Engineer: The target is shikimate kinase from Clostridium, and the binder is a 63-residue minibinder.

Target sequence: MKLLETNIVLIGMPGCGKTTIGKKLSEKIGVKFCDVDEYIVNYTKKSIGELFLKGEDYFRRIEREAIKELSKEYPQIIATGGGVVKDSRNINELKKNGTIIFINRPLENILSDINIKERPLLKEKPEKLYDIYKERYKLYKGYCNKEIINKNLYNCIDDICNYIKI

Starting binder: MIKPIPPNATPEEAIEIIEEFLDEKFGSGYLFELTPENLDVFLKAAGSSEENRKKYIKAFFKQ

Here is the predicted structure of the unmutated complex.
């Protein structure tokens, strides 16, 4: 059995399962799990919403600082927020000590969860989710070291473990 | 800046105002990543009463 020596960084669409996969992977491998937004909240003592109200440039600067500091510590599992991939500086920092995995959950599965779960106002916006996918897919694909399909949670976790040889 | 939400706004109208703010400031998709806590922050900034914020959050998260 091989010990994990670097970070595993999860990127992907909203609803792709980054947090759930990250927590279960952390439990299976025995390394800590970190959500970038939770790190920011702990560091600033302000919610993400409060930081957004101060302005996008303000939030993005704090986000970049957090990613730079988080990337120095390894091994860990890092789940990223939605805007992280839109700035290549974030990706460059994360790759210094980490492997980037694009969790690709089919959009129909994401939409099915919205329609079934208790988010009725979101179920009327499937075009918006498709537009986000069109906008971001090339970023996810271009930045990742490996794309892994999440049709089944446990198969996805096994695929990650096989890729990182744990 | 977030546009004020009228006191008589429906949940749909209130969420459209928040969506417009998020799309302008942070790009598409953050609406799908909202938490009740962060939505409350935005609704408060938009001038909604505590009673209305609870109503809007319940409608959005169906809670």
């Amino acid at each position: 059995m091989k010990l994990l020596e670097t970070n595993i960084v999860l990127i992907g669409m909203p609803g792709c399962g980054k947090t759930t996969i990250g927590k279960k992977l952390s439990e299976k491998i025995g390394v800590k799990f970190c959500d970038v937004d939770e790190y920011i909240v702990n560091y600033t003592k302000k919610s993400i919403g409060e930081l957004f109200l101060k302005g996008e440039d303000y939030f993005r600067r704090i986000e970049r600082e957090a990613i730079k500091e988080l990337s120095k510590e390894y091994p860990q599992i890092i789940a990223t927020g939605g805007g992280v991939v839109k700035d290549s500086r974030n990706i460059n920092e994360l790759k210094k000590n980490g492997t980037i995995i694009f969790i690709n959950r089919p959009l129909e599965n994401i939409l099915s969860d919205i329609n079934i779960k208790e988010r009725p106002l979101l179920k009327e916006k499937p075009e918006k989710l498709y537009d986000i996918y069109k906008e971001r897919y090339k970023l996810y694909k271009g930045y990742c070291n490996k794309e892994i399909i999440n049709k089944n949670l446990y198969n996805c976790i096994d695929d990650i473990c096989n890729y990182i040889k744990i | 800046m977030i546009k004020p939400i009228p006191p008589n706004a429906t949940p749909e109208e209130a969420i459209e105002i928040i969506e417009e703010f998020l799309d302008e400031k942070f790009g598409s998709g953050y609406l799908f990543e909202l938490t009740p806590e962060n939505l409350d922050v935005f609704l408060k900034a938009a001038g909604s009463s505590e009673e209305n914020r609870k109503k809007y959050i319940k409608a959005f998260f169906k809670q």

Where does the binder sit?

Analyst: It spans the target's hydrophobic patch at I48, F52 and L53, the loop around P14, and the stretch from E118 to R136, which mixes charged and nonpolar side chains. Every structure and outcome here is a prediction, with no binding measurements behind it.

Engineer: The first variant is K25N/F26G/G29D. How does it compare with the start?

Analyst: Predicted affinity rises, making this the incumbent. In helix 2, the binder's G29 hardly reaches the target, whereas D29 rests against P14 and forms a salt bridge with R136. In the preceding loop, N25 settles against the target's E56, and G26 trades the ring's contacts with F52, G55 and E56 for a backbone hydrogen bond to R60. The new charge pair plausibly helps, but the three substitutions share the credit.

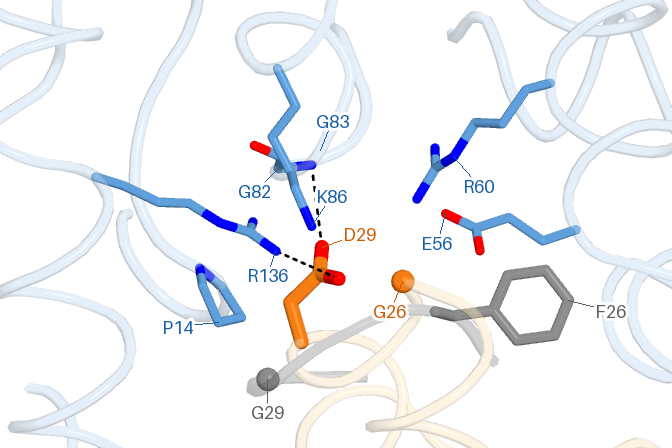
F26G and G29D near target P14, R60 and R136, with old side chains gray, new ones orange and target residues blue. Throughout, dashed lines are the polar contacts of just the one model drawn; some don't hold up in repeat predictions, and the text doesn't count them.

Engineer: What about E12Y/D23M, in helix 1?

Analyst: The modelled interaction gets stronger, and both are carried forward. The binder's D23 pairs with the target's K128, while M23 gives up that salt bridge to lie against L121, K128 and I132. The pose shifts, and Y12 meets the target's P120 where E12 meets L121. Covering nonpolar surface may be worth more here than the lost charge pairs.

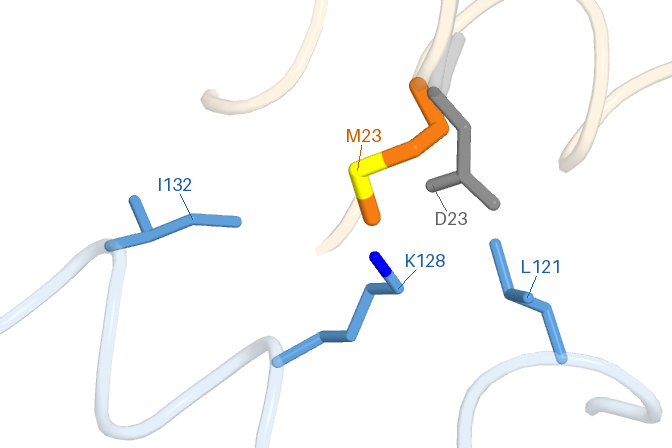
D23M beside target L121, K128 and I132, with the old binder laid onto the new pose.

Engineer: And L31Y/V41P?

Analyst: That variant is far inferior by the score. The binder's Y31 keeps the backbone hydrogen bond to the target's R119 and adds contacts with R119, L121, L122 and L129. In helix 3, P41 keeps valine's contact with the target's E50 but loses G49. Proline lacks the amide hydrogen a helix uses, so it may be the problem, although the tyrosine could also be too bulky.

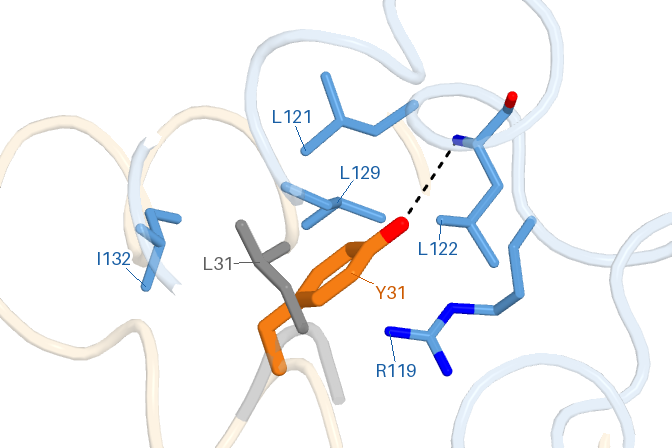
L31Y among target R119, L121, L122 and L129.

Engineer: Suppose two positions revert and a third shortens, in N25K/D29G/E33D.

Analyst: Predicted affinity falls sharply. Glycine removes the binder's salt bridge to R136, along with the hydrogen bond to G83's backbone and the contacts with P14 and G82 that D29 makes in the incumbent. The shorter D33 only grazes the target's P14, and position 25 stays peripheral. This suggests that D29 is an anchor, without isolating it.

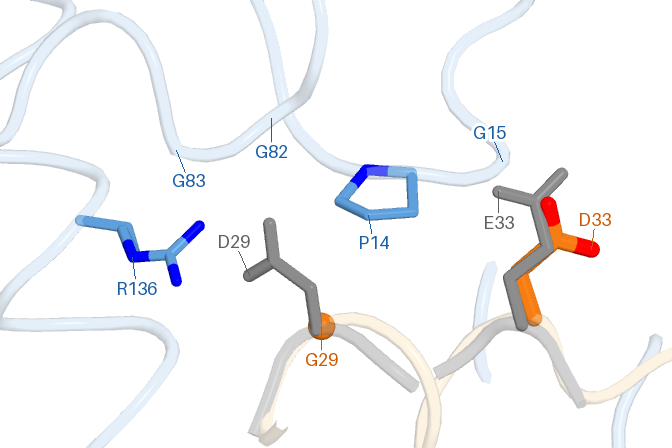
D29G and E33D near target P14, G82, G83 and R136.

Engineer: How does Y12Q/E19D/F42Y fare?

Analyst: It is much less likely to bind, by the model. The binder's Q12 nearly lets go of the target's P120, Y42 loses phenylalanine's contact with F52, and the pose moves. D19 preserves glutamate's salt bridge to R119 and its hydrogen bond to L121's backbone, so the lost ring packing is the more visible suspect.

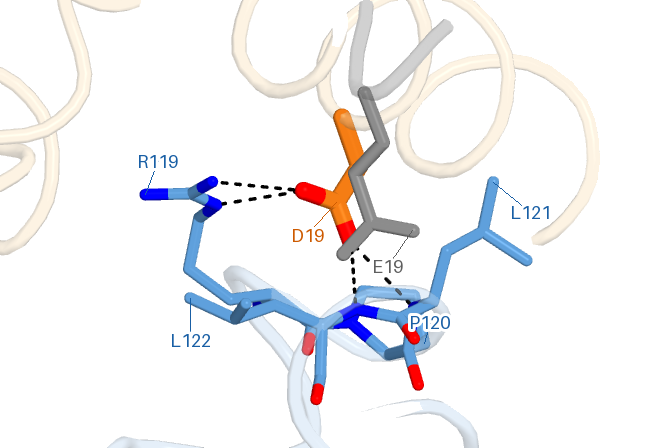
E19D beside target R119, P120 and L121.

Engineer: What does F42L do alone?

Analyst: The modelled interaction gets much weaker. From helix 3, the binder's F42 covers the target's G49, F52 and L53, but leucine reaches only L53. The pose shifts, and the binder's F21 also loses F52. Hydrophobicity alone seems insufficient, and the patch appears to need the broad face of phenylalanine.

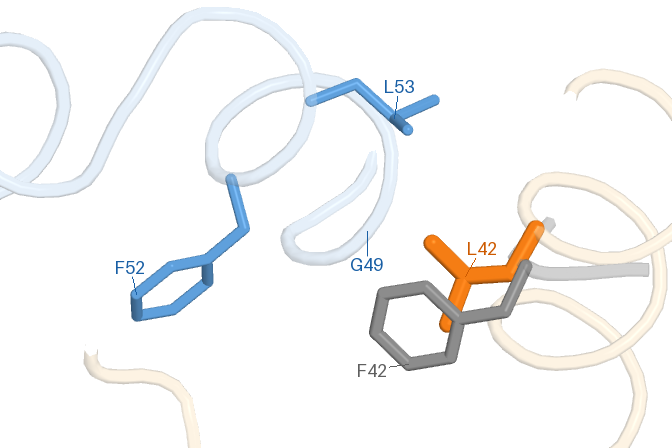
F42L facing target G49, F52 and L53.

Engineer: Next is Y12E/G26P/V41A.

Analyst: This is expected to be a weaker binder. The substituted positions keep their target partners: E12 still meets P120, A41 still meets G49 and E50, and P26 stays at the margin. Elsewhere, the binder's M23 slips from K128 and I132 toward L122. Smaller side chains or a stiffer loop could be responsible, but the contacts don't settle which.

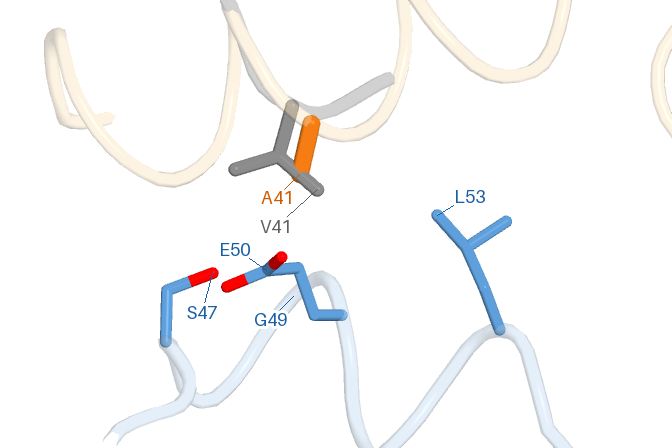
V41A near target G49, E50 and L53.

Engineer: What happens with Y30F, which just removes a hydroxyl?

Analyst: Predicted affinity rises, and F30 joins the incumbent. In helix 2, the binder's Y30 touches the target's F52 and hydrogen-bonds to G49's backbone. F30 nestles against I48, G49 and F52, while the binder's N38 takes up a hydrogen bond to G49 and V41 reaches L53. The plain ring probably fits this nonpolar patch better, with another group satisfying the backbone.

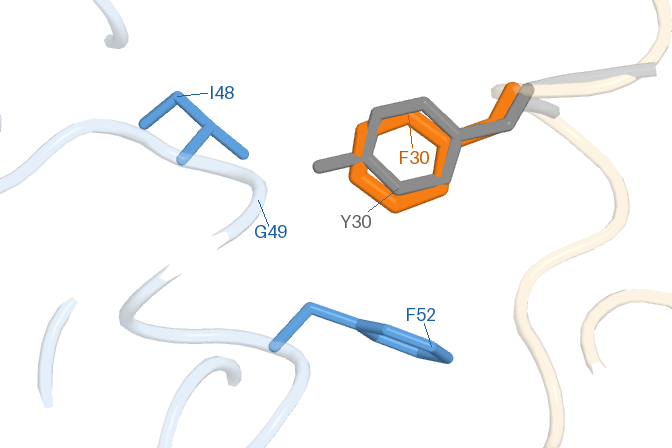
Y30F against target I48, G49 and F52.

Engineer: And A45I/F60Y?

Analyst: By the score, it is far inferior. The binder's I45 touches the target's L53 just as alanine does. In helix 4, Y60 keeps the contacts with E118 and R119 and adds hydrogen bonds to N115 and R119, while the binder's Y12 loses the one it makes to E124 in the incumbent. These changes hardly explain so large a drop, though isoleucine might crowd a spot suited to alanine.

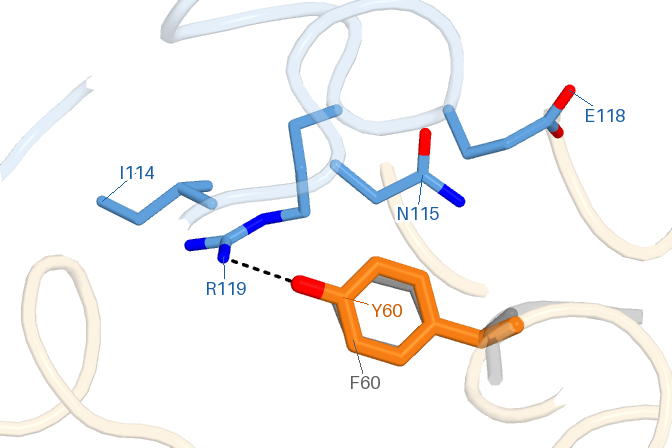
F60Y near target N115, E118 and R119.

Engineer: What about F60V by itself?

Analyst: The variant is far less likely to bind, by the model, and no reliable pose emerges. The binder's F60 lies against the target's E118 and R119, which a short valine would struggle to reach. In this sequence the ring may support the interface or the binder's own fold, but there are no trustworthy new contacts to check.

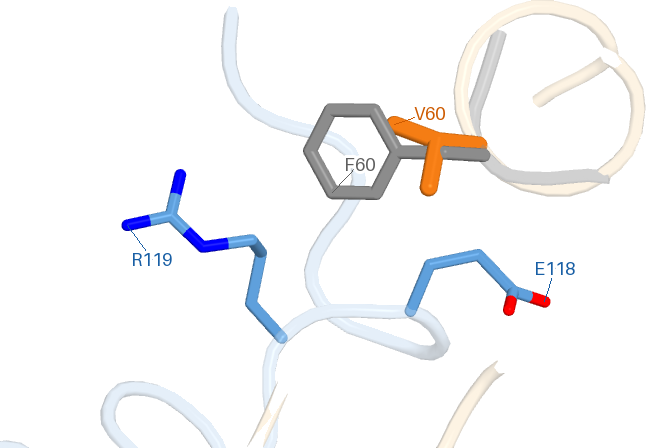
F60V near target E118 and R119, with the variant laid onto the earlier design's pose.

Engineer: Then E19D/G27P?

Analyst: The modelled interaction weakens. The binder's D19 keeps the salt bridge to the target's R119 but loses glutamate's hydrogen bond to L121's backbone. In the loop, P27 gains contact with the target's F52 as the binder's F21 loses it. Aspartate does make that hydrogen bond in Y12Q/E19D/F42Y, so its shorter reach cannot be the whole explanation, and the proline may contribute.

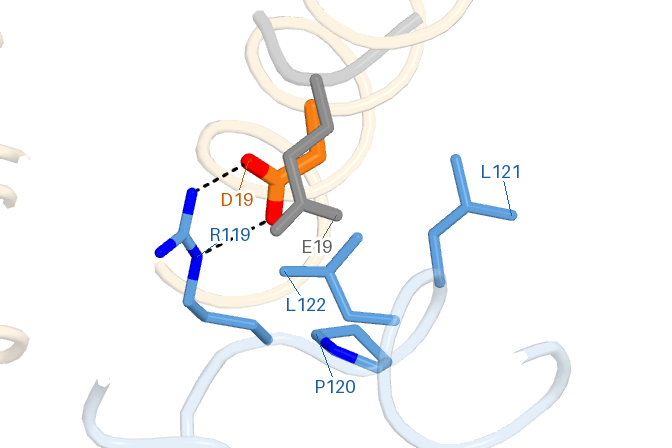
E19D alongside target R119, L121 and L122.

Engineer: Does N8D matter?

Analyst: Predicted affinity is essentially unchanged, so the incumbent keeps N8. This binder loop position has no consistent contact with the target as either residue, leaving the added charge without a partner.

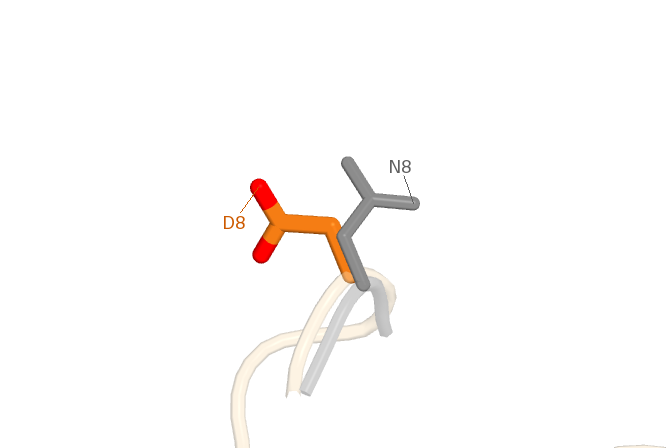
N8D, with no target residue close enough to be drawn.

Engineer: How about G26K/E33T, both in loops?

Analyst: It is expected to be a much weaker binder. K26 leans on the target's E56, which glycine only brushes, and T33 touches P14 as glutamate does. Farther off, the binder's Y12 loses its hydrogen bond to E124 and F60 leaves E118. The local contacts give no clear cause. The loop may need glycine's flexibility, or losing an acid and adding a base may be unfavorable near the target's R60 and K86.

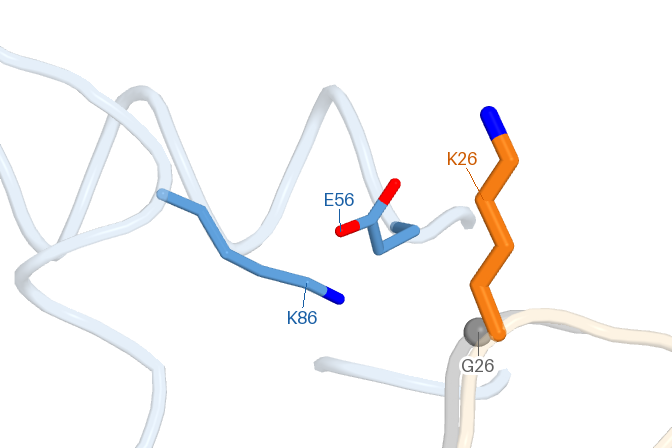
G26K near target E56 and K86.

Engineer: What comes of D29L/F42V?

Analyst: Predicted affinity drops steeply, and the model cannot place the binder with confidence. Leucine cannot reproduce D29's salt bridge to the target's R136 or its hydrogen bond to G83. Valine is smaller still than the leucine already tried at binder position 42, facing the target's F52 and L53. Either loss could be enough.

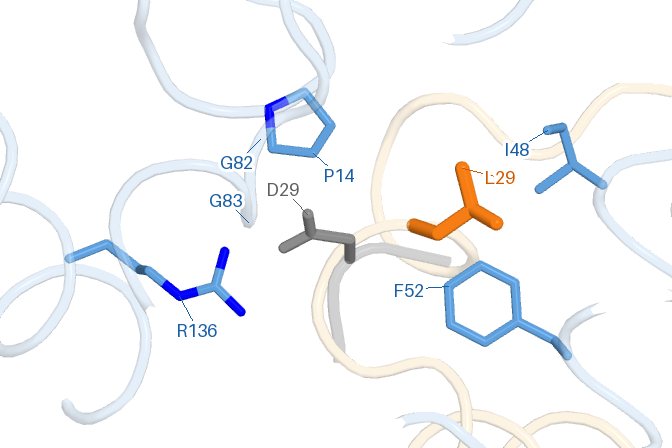
D29L near target P14, G82, G83 and R136.

Engineer: And F21E/F32M/E33N?

Analyst: The modelled interaction is far weaker, again without a dependable pose. In the incumbent, F21 covers the target's F52 and L53, F32 sits among M13, P14, L129 and I132, and E33 touches P14. A charge facing the first patch and a flexible chain replacing the ring in the second are both plausible liabilities, though their effects cannot be separated.

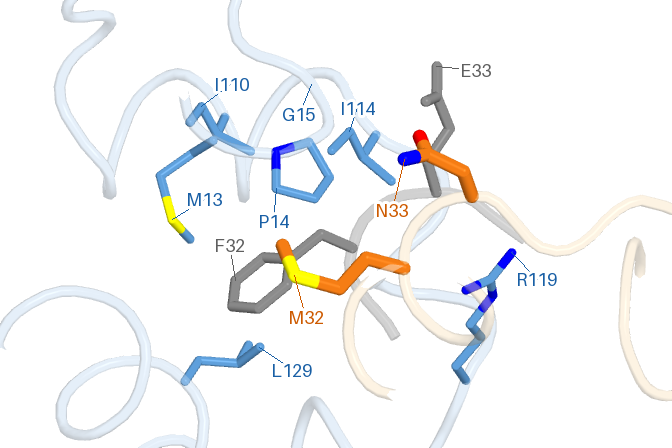
F32M and E33N near target M13, P14 and L129.

Engineer: Now S28E/F60V/K62N.

Analyst: It is superior by the score and becomes the incumbent. In helix 2, E28 keeps serine's contact with the target's I132 and adds salt bridges to K86 and R136. V60 and N62 only skim the target, while the binder's Y12 gains contact with E118 and a backbone hydrogen bond to it. Since F60V alone is strongly unfavorable, its companions appear to compensate, most plausibly through E28. The ring at position 60 is therefore dispensable in this setting.

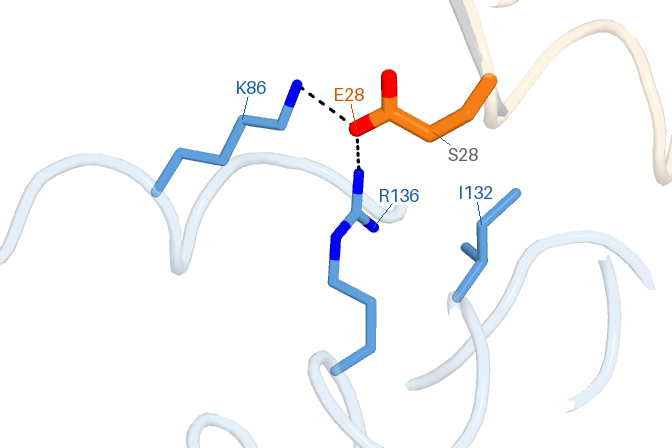
S28E beside target K86, I132 and R136.

Engineer: What does E28R/D29E do to that?

Analyst: Predicted affinity falls a long way. The binder's R28 pairs with the target's E135 in place of K86 and R136. E29 bridges to R60 and R136 but loses aspartate's fit against G82 and G83. The pose shifts, and the binder's Y12 comes away from E118 and P120. New salt bridges seem not to make up for disturbing the original acidic pair.

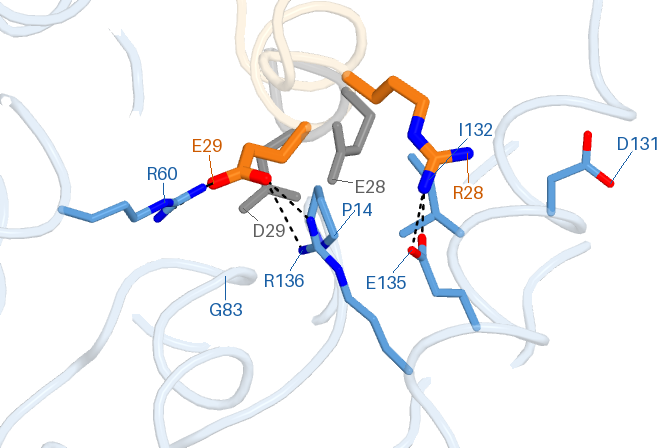
E28R and D29E near target R60, G83, E135 and R136.

Engineer: And N25R?

Analyst: It comes out about level by the score, so N25 stays. Asparagine in this binder loop lies at the fringe of the target's F52 and E56. Arginine does rest on F52, but that edge contact brings no evident benefit.

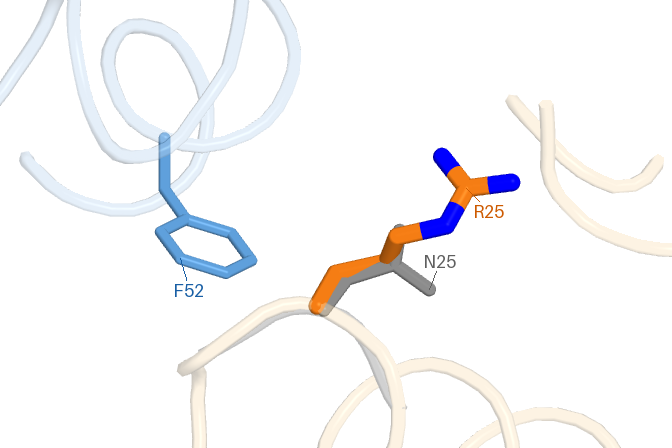
N25R next to target F52.

Engineer: What about L22Y/L31E/V41T?

Analyst: The model finds it much less likely to bind and gives no credible pose. In the incumbent, L22 scarcely meets the target's F52, L31 touches L121 and hydrogen-bonds through its backbone to R119, and V41 lies on G49, E50 and L53. All three become more polar, which could disrupt the interface or the binder's core.

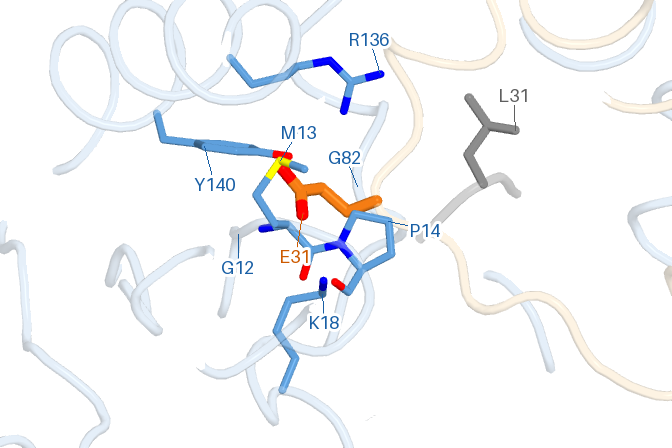
L31E with target M13, P14 and R136, the variant laid onto the earlier design's pose.

Engineer: Which design is best overall?

Analyst: The one carrying E12Y/D23M/K25N/F26G/S28E/G29D/Y30F/F60V/K62N. It is expected to be a far stronger binder than the start, and its interface is predicted with confidence.

Its sequence is: MIKPIPPNATPYEAIEIIEEFLMENGGEDFLFELTPENLDVFLKAAGSSEENRKKYIKAVFNQ

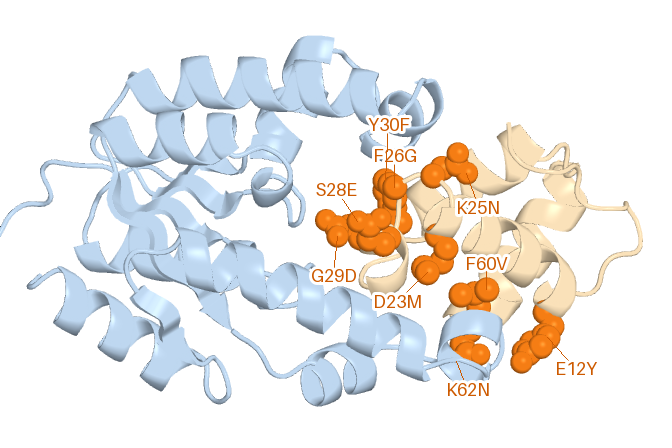
The whole final complex, with the target pale blue, the binder pale orange and side chains that differ from the start as orange spheres.

Engineer: So what does this target want from a binder?

Analyst: The predictions favor nonpolar cover for the target's patch from I48 to L53, supplied by the binder's F21, F30 and F42, with V41 and A45 alongside. The clearest evidence is for phenylalanine over tyrosine at 30 and over leucine at 42. They also favor acids in helix 2, with E28 reaching the target's K86 and R136, and the shorter D29 pairing with R136 beside G82 and G83.

On the remaining surface, the binder's F32 lies among M13, P14, L129 and I132, and M23 covers L121, K128 and I132. Its Y12 rests on P120, and E19 pairs with R119. Support for these choices, as for the acids and G26, comes from combined substitutions.

The predictions argue against shrinking F42, making the nonpolar contacts polar, or disturbing the acidic pair. Variants that add proline at 26, 27 or 41 fare worse, and F60V is tolerated only alongside S28E/K62N. The changes at 8 and 25, made singly, matter little. Extra contacts do not by themselves raise predicted affinity, which seems to depend on keeping the rings and acids seated together.